The target was the needle filament protein of the Yersinia enterocolitica type 3 secretion system.

Target sequence: MSNFSGFTKGNDIADLDAVAQTLKKPADDANKAVNDSIAALKDTPDNPALLADLQHSINKWSVIYNISSTIVRSMKDLMQGILQKFP

The starting design was a 66-residue minibinder with two helices: SLESAIRVVIEILEDQVKQRKKAVKRLEEIIRSGEVSDSRVEQIEGLIEKNEGLIEELEALLEELN

Predicted starting complex, target first:
């Protein structure tokens, strides 16, 4: 598996936009997994395997949240740094 | 563009708030059904608390972005 390293992502705003777009599908998939796990749990509420599946789905979602929040905080910090230089 | 990238992530985060609130509501309904043991209630309440903590973090982040 080769890494594409011909360009640096930190130097291209279009790369940031592409990164943001690639978060949508994993977030939608993680949401679907949680929803499906809850639906299955509703049918058999005391099933420990379904509870474990639900916990795994929520943990997976938490990873997507952490990545998304890190990205948007970095973008916000950059935008705020620009704004503070022009009072 | 940077503004476009921020907007895409904001939309994802807004959907996450909706989904986490929906999940909490559905989990509370399962507890209220009365068909789960006390041990399972405690486990489901732990998952609700995790989702509520994430909702609070998400809403705080979204407010910072406005």
């Amino acid at each position: 598996m080769s890494n594409f390293s011909g360009f640096t992502k930190g130097n291209d705003i279009a790369d940031l936009d592409a990164v943001a777009q690639t978060l949508k599908k994993p977030a939608d998939d993680a949401n679907k997994a949680v929803n499906d796990s809850i639906a299955a749990l509703k049918d058999t509420p005391d099933n420990p395997a379904l509870l474990a599946d639900l916990q795994h789905s929520i943990n997976k979602w938490s990873v997507i949240y952490n990545i998304s929040s890190t990205i948007v905080r970095s973008m916000k910090d950059l935008m705020q740094g620009i704004l503070q230089k022009f009072p | 563009s940077l503004e476009s990238a921020i907007r895409v992530v904001i939309e994802i985060l807004e959907d996450q708030v909706k989904q986490r609130k929906k999940a909490v509501k559905r989990l509370e309904e399962i507890i209220r059904s009365g068909e789960v043991s006390d041990s399972r209630v405690e486990q489901i309440e732990g998952l609700i608390e995790k989702n509520e903590g994430l909702i609070e973090e998400l809403e705080a982040l979204l407010e910072e972005l406005n």

The site was a long, mostly helical surface, where hydrophobic target residues such as I38, L54, I58, W61, Y65 and M75 lay among polar ones such as D17, N31 and K76. All structures and outcomes here were computed, so they are plausible predictions that no experiment has checked.

Each variant was made from the best design so far, the incumbent, and compared with it. Residues belong to the binder unless marked as the target's.

## Variant 1: Q43V

Q43, on the second helix, only grazed target L51. With valine, predicted affinity held steady, and the starting design remained the incumbent. V43 did pack against target L51, but this small hydrophobic gain came with contacts made and lost elsewhere.

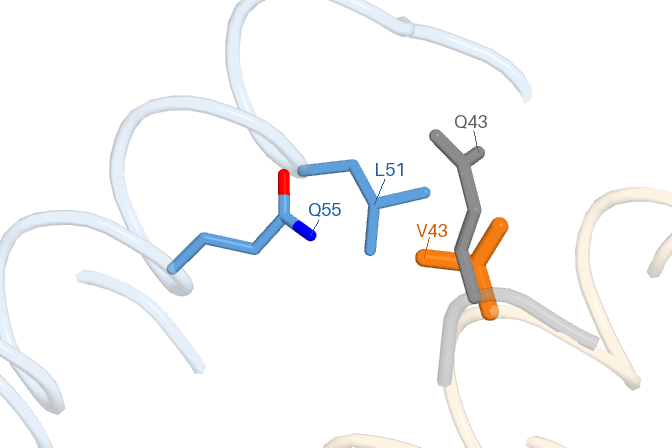
Q43V beside target L51 and Q55, with the old side chain gray, the new one orange and target residues blue. Throughout, dashed lines are the polar contacts of just the one model drawn; the text follows the consensus of the predictions, so the two can differ.

## Variant 2: L13I+I30F+L58V

L13 lay at the fringe of target S68 and V72, I30 packed against target L41 and K42, and L58 met target Y65. Predicted affinity fell. The binder could not be placed reliably, so no contacts showed which change was responsible.

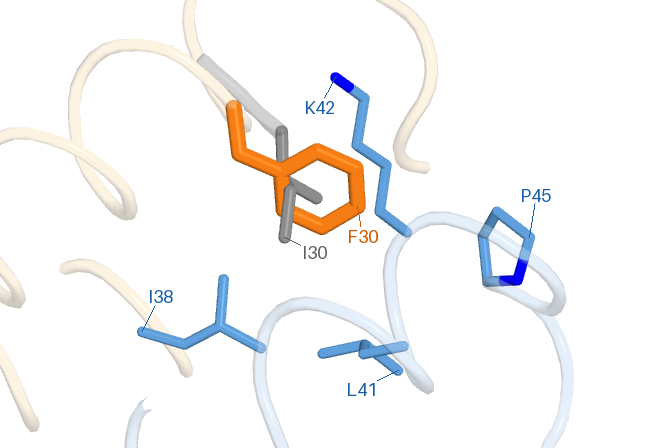
I30F near target I38, L41, K42 and P45.

## Variant 3: Q16V

Midway along the first helix, Q16 rested on target W61. The change was expected to make little difference and was not kept. Valine touched the same ring, suggesting that this contact did not require an amide.

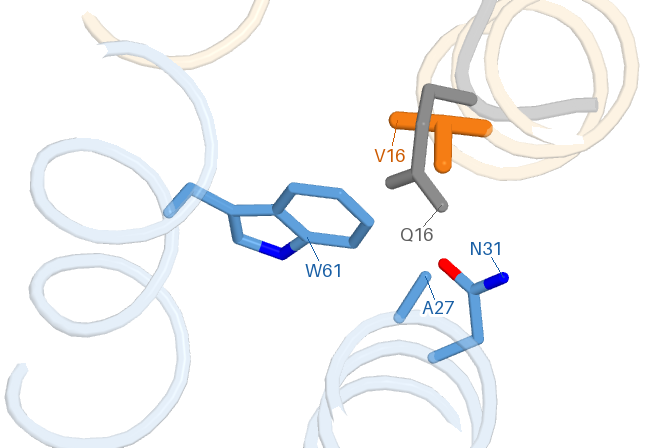
Q16V with target A27, N31 and W61.

## Variant 4: A5R+V36Y+L65Y

A5 sat against target L16, D17 and M75, V36 against target P45, and L65 against target V72 and K76. Together the changes were expected to hurt. No dependable pose emerged. All three side chains grew, making crowding a possible but unproven cause.

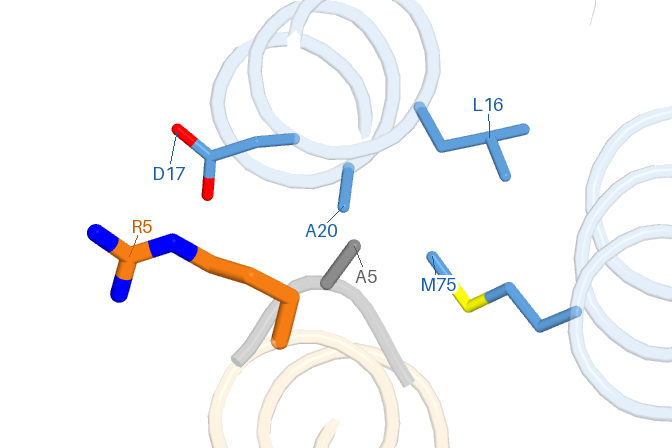
A5R among target L16, D17, A20 and M75.

## Variant 5: Q16M+E57I+E64Y

Q16 touched target W61, E57 hydrogen-bonded to target Y65, and the backbone of E64 bonded to target K76. Replacing all three lowered predicted affinity. The surface had become more hydrophobic, but the binder's placement was too uncertain to explain the loss.

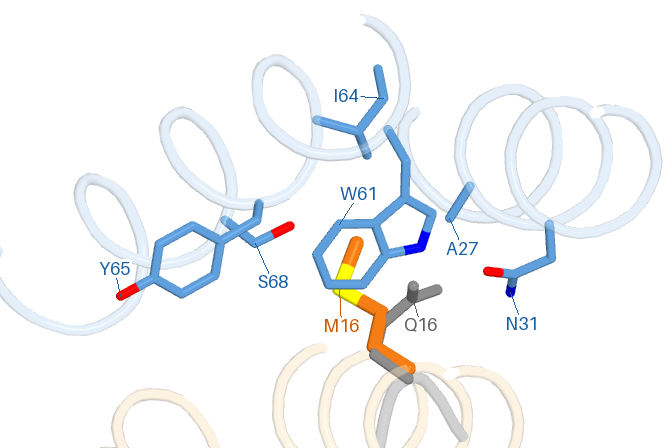
Q16M near target N31, W61, I64 and Y65.

## Variant 6: L2K+I30L+L47W

L2 contacted target M75, L78 and M79, I30 met target L41 and K42, and L47 lay on target L54, Q55 and I58. Predicted affinity was essentially unchanged, and the incumbent stayed.

W47 kept its neighbors and added a hydrogen bond to target Q55. K2 left the methionine patch for target I13, while L30 retained only target L41. Gains and losses may have cancelled.

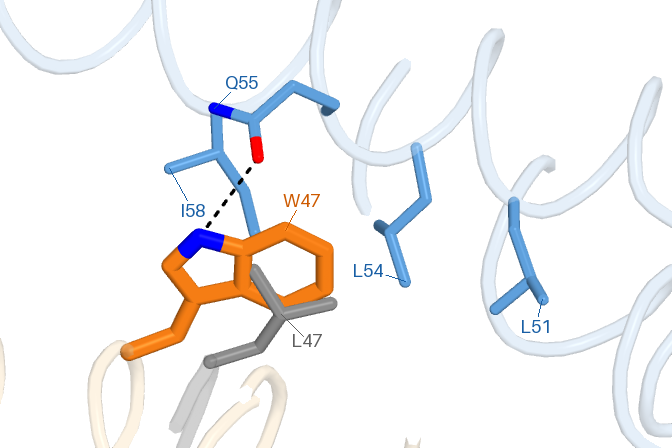
L47W with target L51, L54, Q55 and I58.

## Variant 7: S4Y+A5H+L27F

S4 hydrogen-bonded to target D17, A5 nestled against target L16, D17 and M75, and L27 touched target I38. The set was expected neither to help nor to hurt, and was dropped.

F27 additionally reached target L54 and I58. However, Y4 had no stable partner, and H5 bonded to the backbone of target D17 but lost target M75, perhaps offsetting the wider packing.

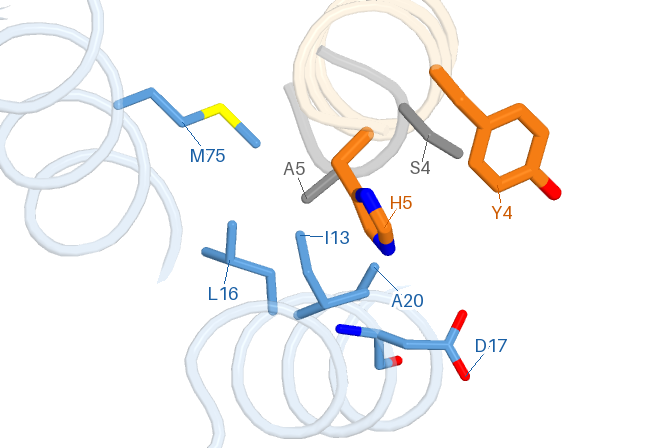
A5H and S4Y near target L16, D17, A20 and M75.

## Variant 8: Q19S+V36I+S39D

Q19 touched target N31 and hydrogen-bonded to target N35, V36 met the target's loop at P45, and S39 had no lasting contact. Predicted affinity rose, and this variant became the incumbent.

S19 kept the contact with target N31 but lost the hydrogen bond, I36 covered target P45 and D46, and D39 stayed off the interface. Fuller packing on the loop may have contributed, although no change was tested alone.

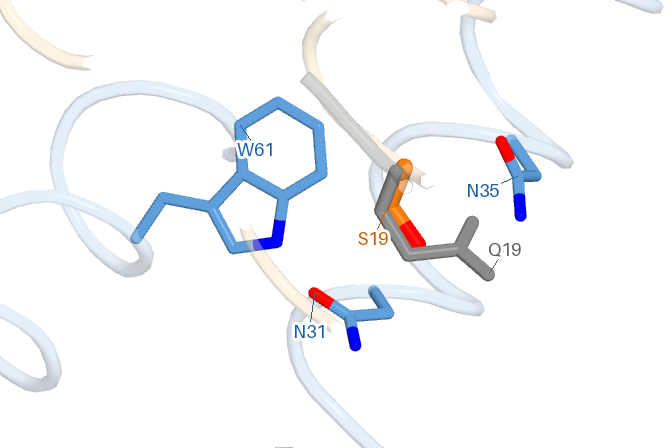
Q19S beside target N31, N35 and W61.

## Variant 9: A5H

In the new incumbent, A5 packed against target D17 and M75. Histidine alone was expected to hurt. It hydrogen-bonded to target D17 but lost target M75, and V8 and I12 also shed contacts. The ring probably fitted less easily than a methyl group, a cost that companion changes may have masked in variant 7.

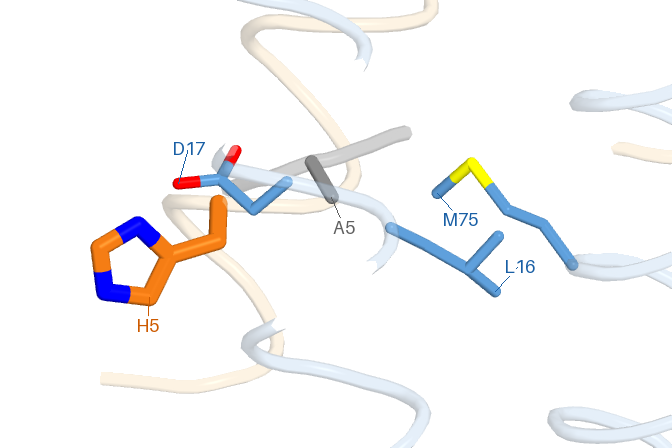
A5H with target L16, D17 and M75.

## Variant 10: E57L

E57, on the second helix, hydrogen-bonded to target Y65. Leucine left predicted affinity about level and was not adopted. It packed against the same tyrosine, apparently exchanging a polar contact for a nonpolar one of similar worth.

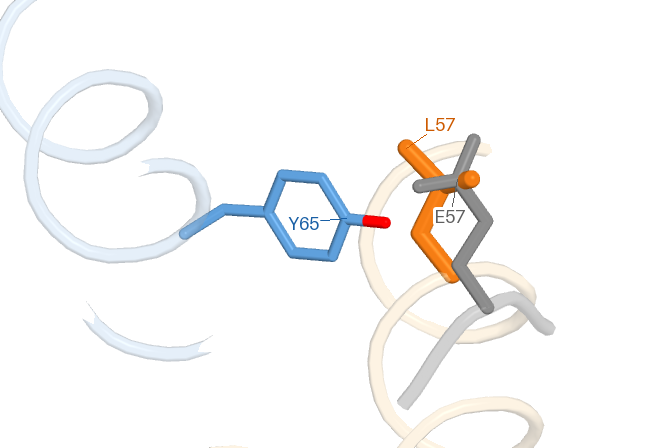
E57L beside target Y65.

## Variant 11: R20Q

R20, on the first helix, leaned on target W61. Predicted affinity rose sharply, and Q20 was carried forward in the new incumbent.

Glutamine kept that contact, packed against target V34 and hydrogen-bonded to target N31. Nearby, Q16 gained packing with target A27 and N31, and S19 bonded to target N35. A shorter, neutral amide probably suited this partly hydrophobic patch, offering hydrogen bonds without the cost of burying a charge.

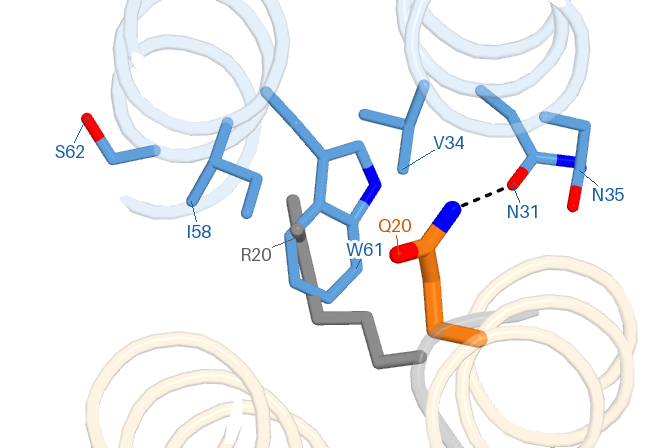
R20Q among target N31, V34, N35 and W61.

## Variant 12: L27Y+I36V+L65I

L27 lay against target I38 and L54, I36 against target P45, and L65 against target V72. A steep fall in predicted affinity followed. Three hydrophobic contacts had been altered at once, and without a trustworthy pose the cause remained unresolved.

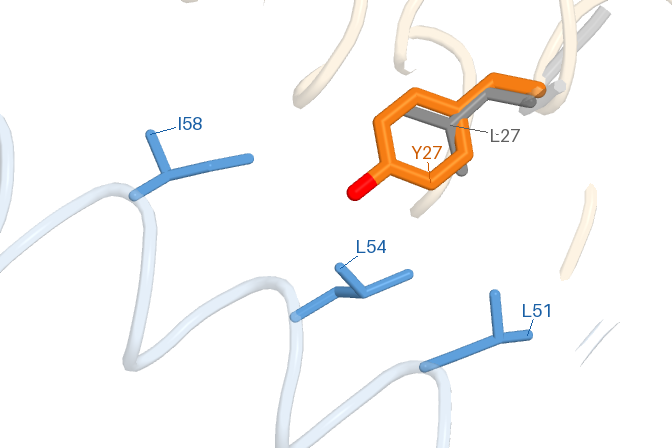
L27Y near target L51, L54 and I58, with the old binder laid onto the new pose.

## Variant 13: S4N+K50N+L61Q

S4 brushed target D17, K50 packed against target I58 and bonded to target N59, and L61 contacted target Y65, S68, S69 and V72. This combination was expected to hurt.

N4 remained peripheral, and N50 scarcely reached the lysine's former partners. Q61 kept most of its packing and hydrogen-bonded to target S68. Lost reach at position 50 or added polarity at 61 could have been responsible.

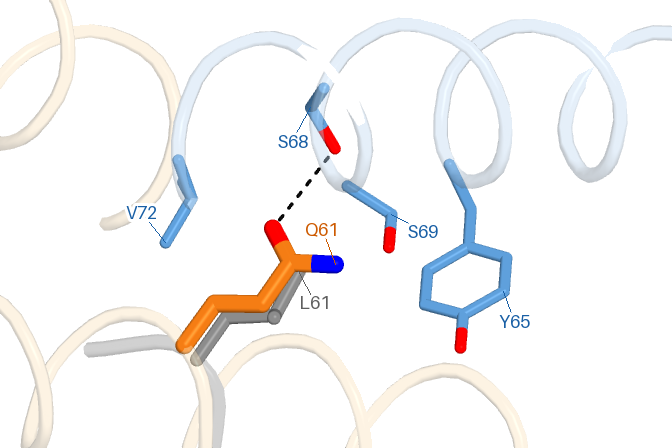
L61Q with target Y65, S68, S69 and V72.

## Variant 14: S4E+Q16Y+L65W

S4 lay just within reach of target D17, and L65 touched target V72. Q16 packed against target A27 and N31, hydrogen-bonding to the target's W61 and A27 backbone. Predicted affinity fell greatly.

E4 found no steady partner, while W65 spread over target V72, M75 and K76. Y16 kept the bond to target W61 and reached target Y65, but lost target A27 and N31. The bulky rings may have disturbed the fit, and glutamate may have been repelled by target D17.

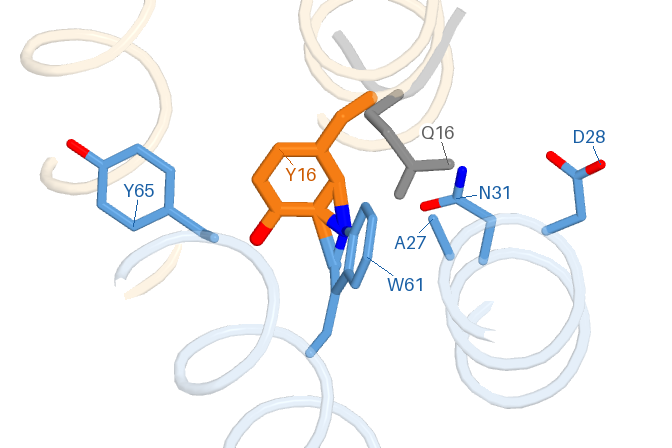
Q16Y near target A27, N31, W61 and Y65.

## Variant 15: L27I

L27 packed against target I38 and L54. Its isomer was expected to hurt substantially. I27 touched the same residues, so local contacts did not explain the loss. Branching closer to the backbone may have altered how the helix sat, since L2, V8 and Q16 all lost contacts.

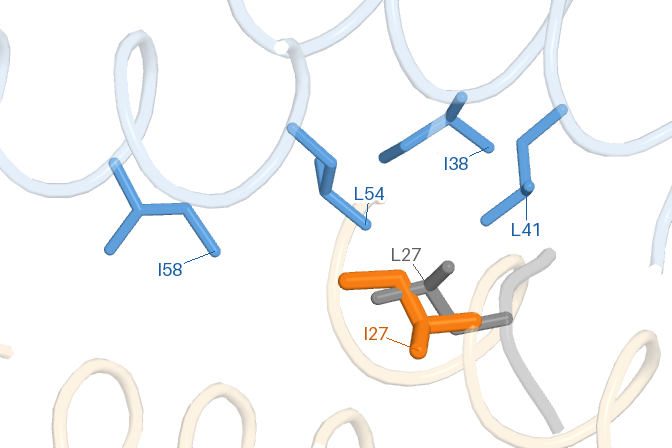
L27I among target I38, L41, L54 and I58.

## Variant 16: L27I+R40L+E64L

L27 again started on target I38 and L54. R40 touched target D46, P48 and L51, bonding to the backbone of the first, and E64 formed a salt bridge with target K76. Predicted affinity rose, and all three changes entered the incumbent.

The pose shifted. I27 kept its partners, L40 settled on target L54 and I58, L64 met target M79, and D15 gained a salt bridge with target K24. Because L27I alone had been expected to hurt, one or both new leucines probably favored a more hydrophobic seating that accommodated it.

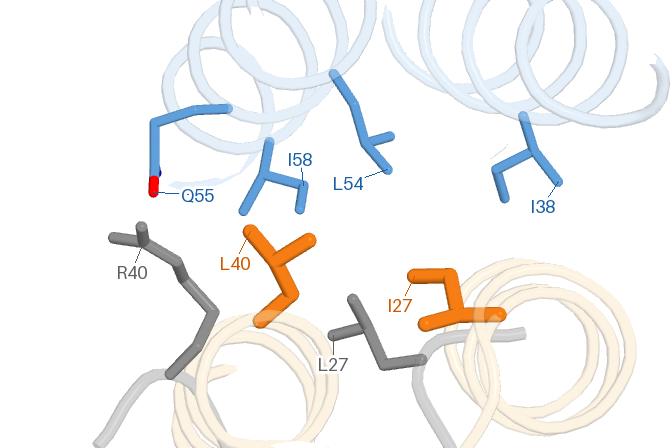
R40L and L27I near target I38, L54, Q55 and I58, with the old binder laid onto the new pose.

## What the target wanted

The best design was variant 16, carrying Q19S+R20Q+L27I+V36I+S39D+R40L+E64L, with predicted affinity far above the start and a confidently modelled interface.

Final sequence: SLESAIRVVIEILEDQVKSQKKAVKRIEEIIRSGEISDDLVEQIEGLIEKNEGLIEELEALLELLN

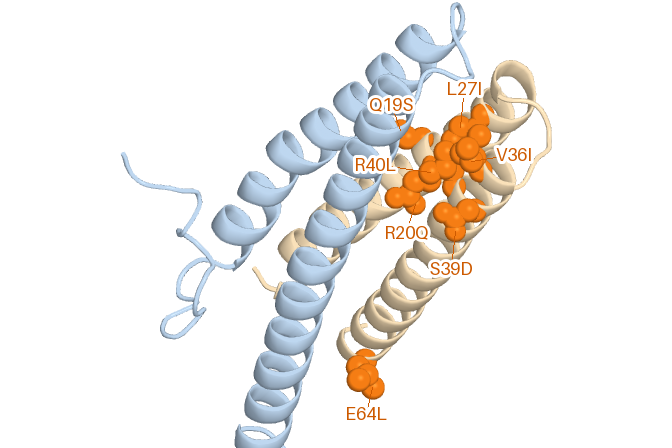
The final complex, with the target pale blue, the binder pale orange and side chains that differ from the start as orange spheres.

The predictions favored a long hydrophobic face with a polar patch partway along it. On the first helix, small A5 fitted beside target D17, while V8, V9 and I12 covered the target from A20 to K24, and I27 and I30 met target I38, L41 and L54. Between these groups, neutral polar Q16, S19 and Q20 faced target N31 and W61. Glutamine at 20 had the clearest individual support, although its hydrogen bond to target N31 was absent from the final pose.

On the second helix, the favored design used aliphatic side chains: I36, L40, I44 and L47 along the target from L51 to S62, and L54, L58, L61, L64 and L65 along it from Y65 to M79. Acidic D15 and E57 paired with target K24 and K76.

The predictions argued against bulk at position 5, arginine at 20, and isoleucine at 27 without the accompanying leucines. Aromatic residues at 16 or 65, asparagine at 50 and glutamine at 61 were also suspect, but appeared only in combinations. Overall, the predictions favored side chains that suited the seating of both helices, and an extra local contact was often not enough.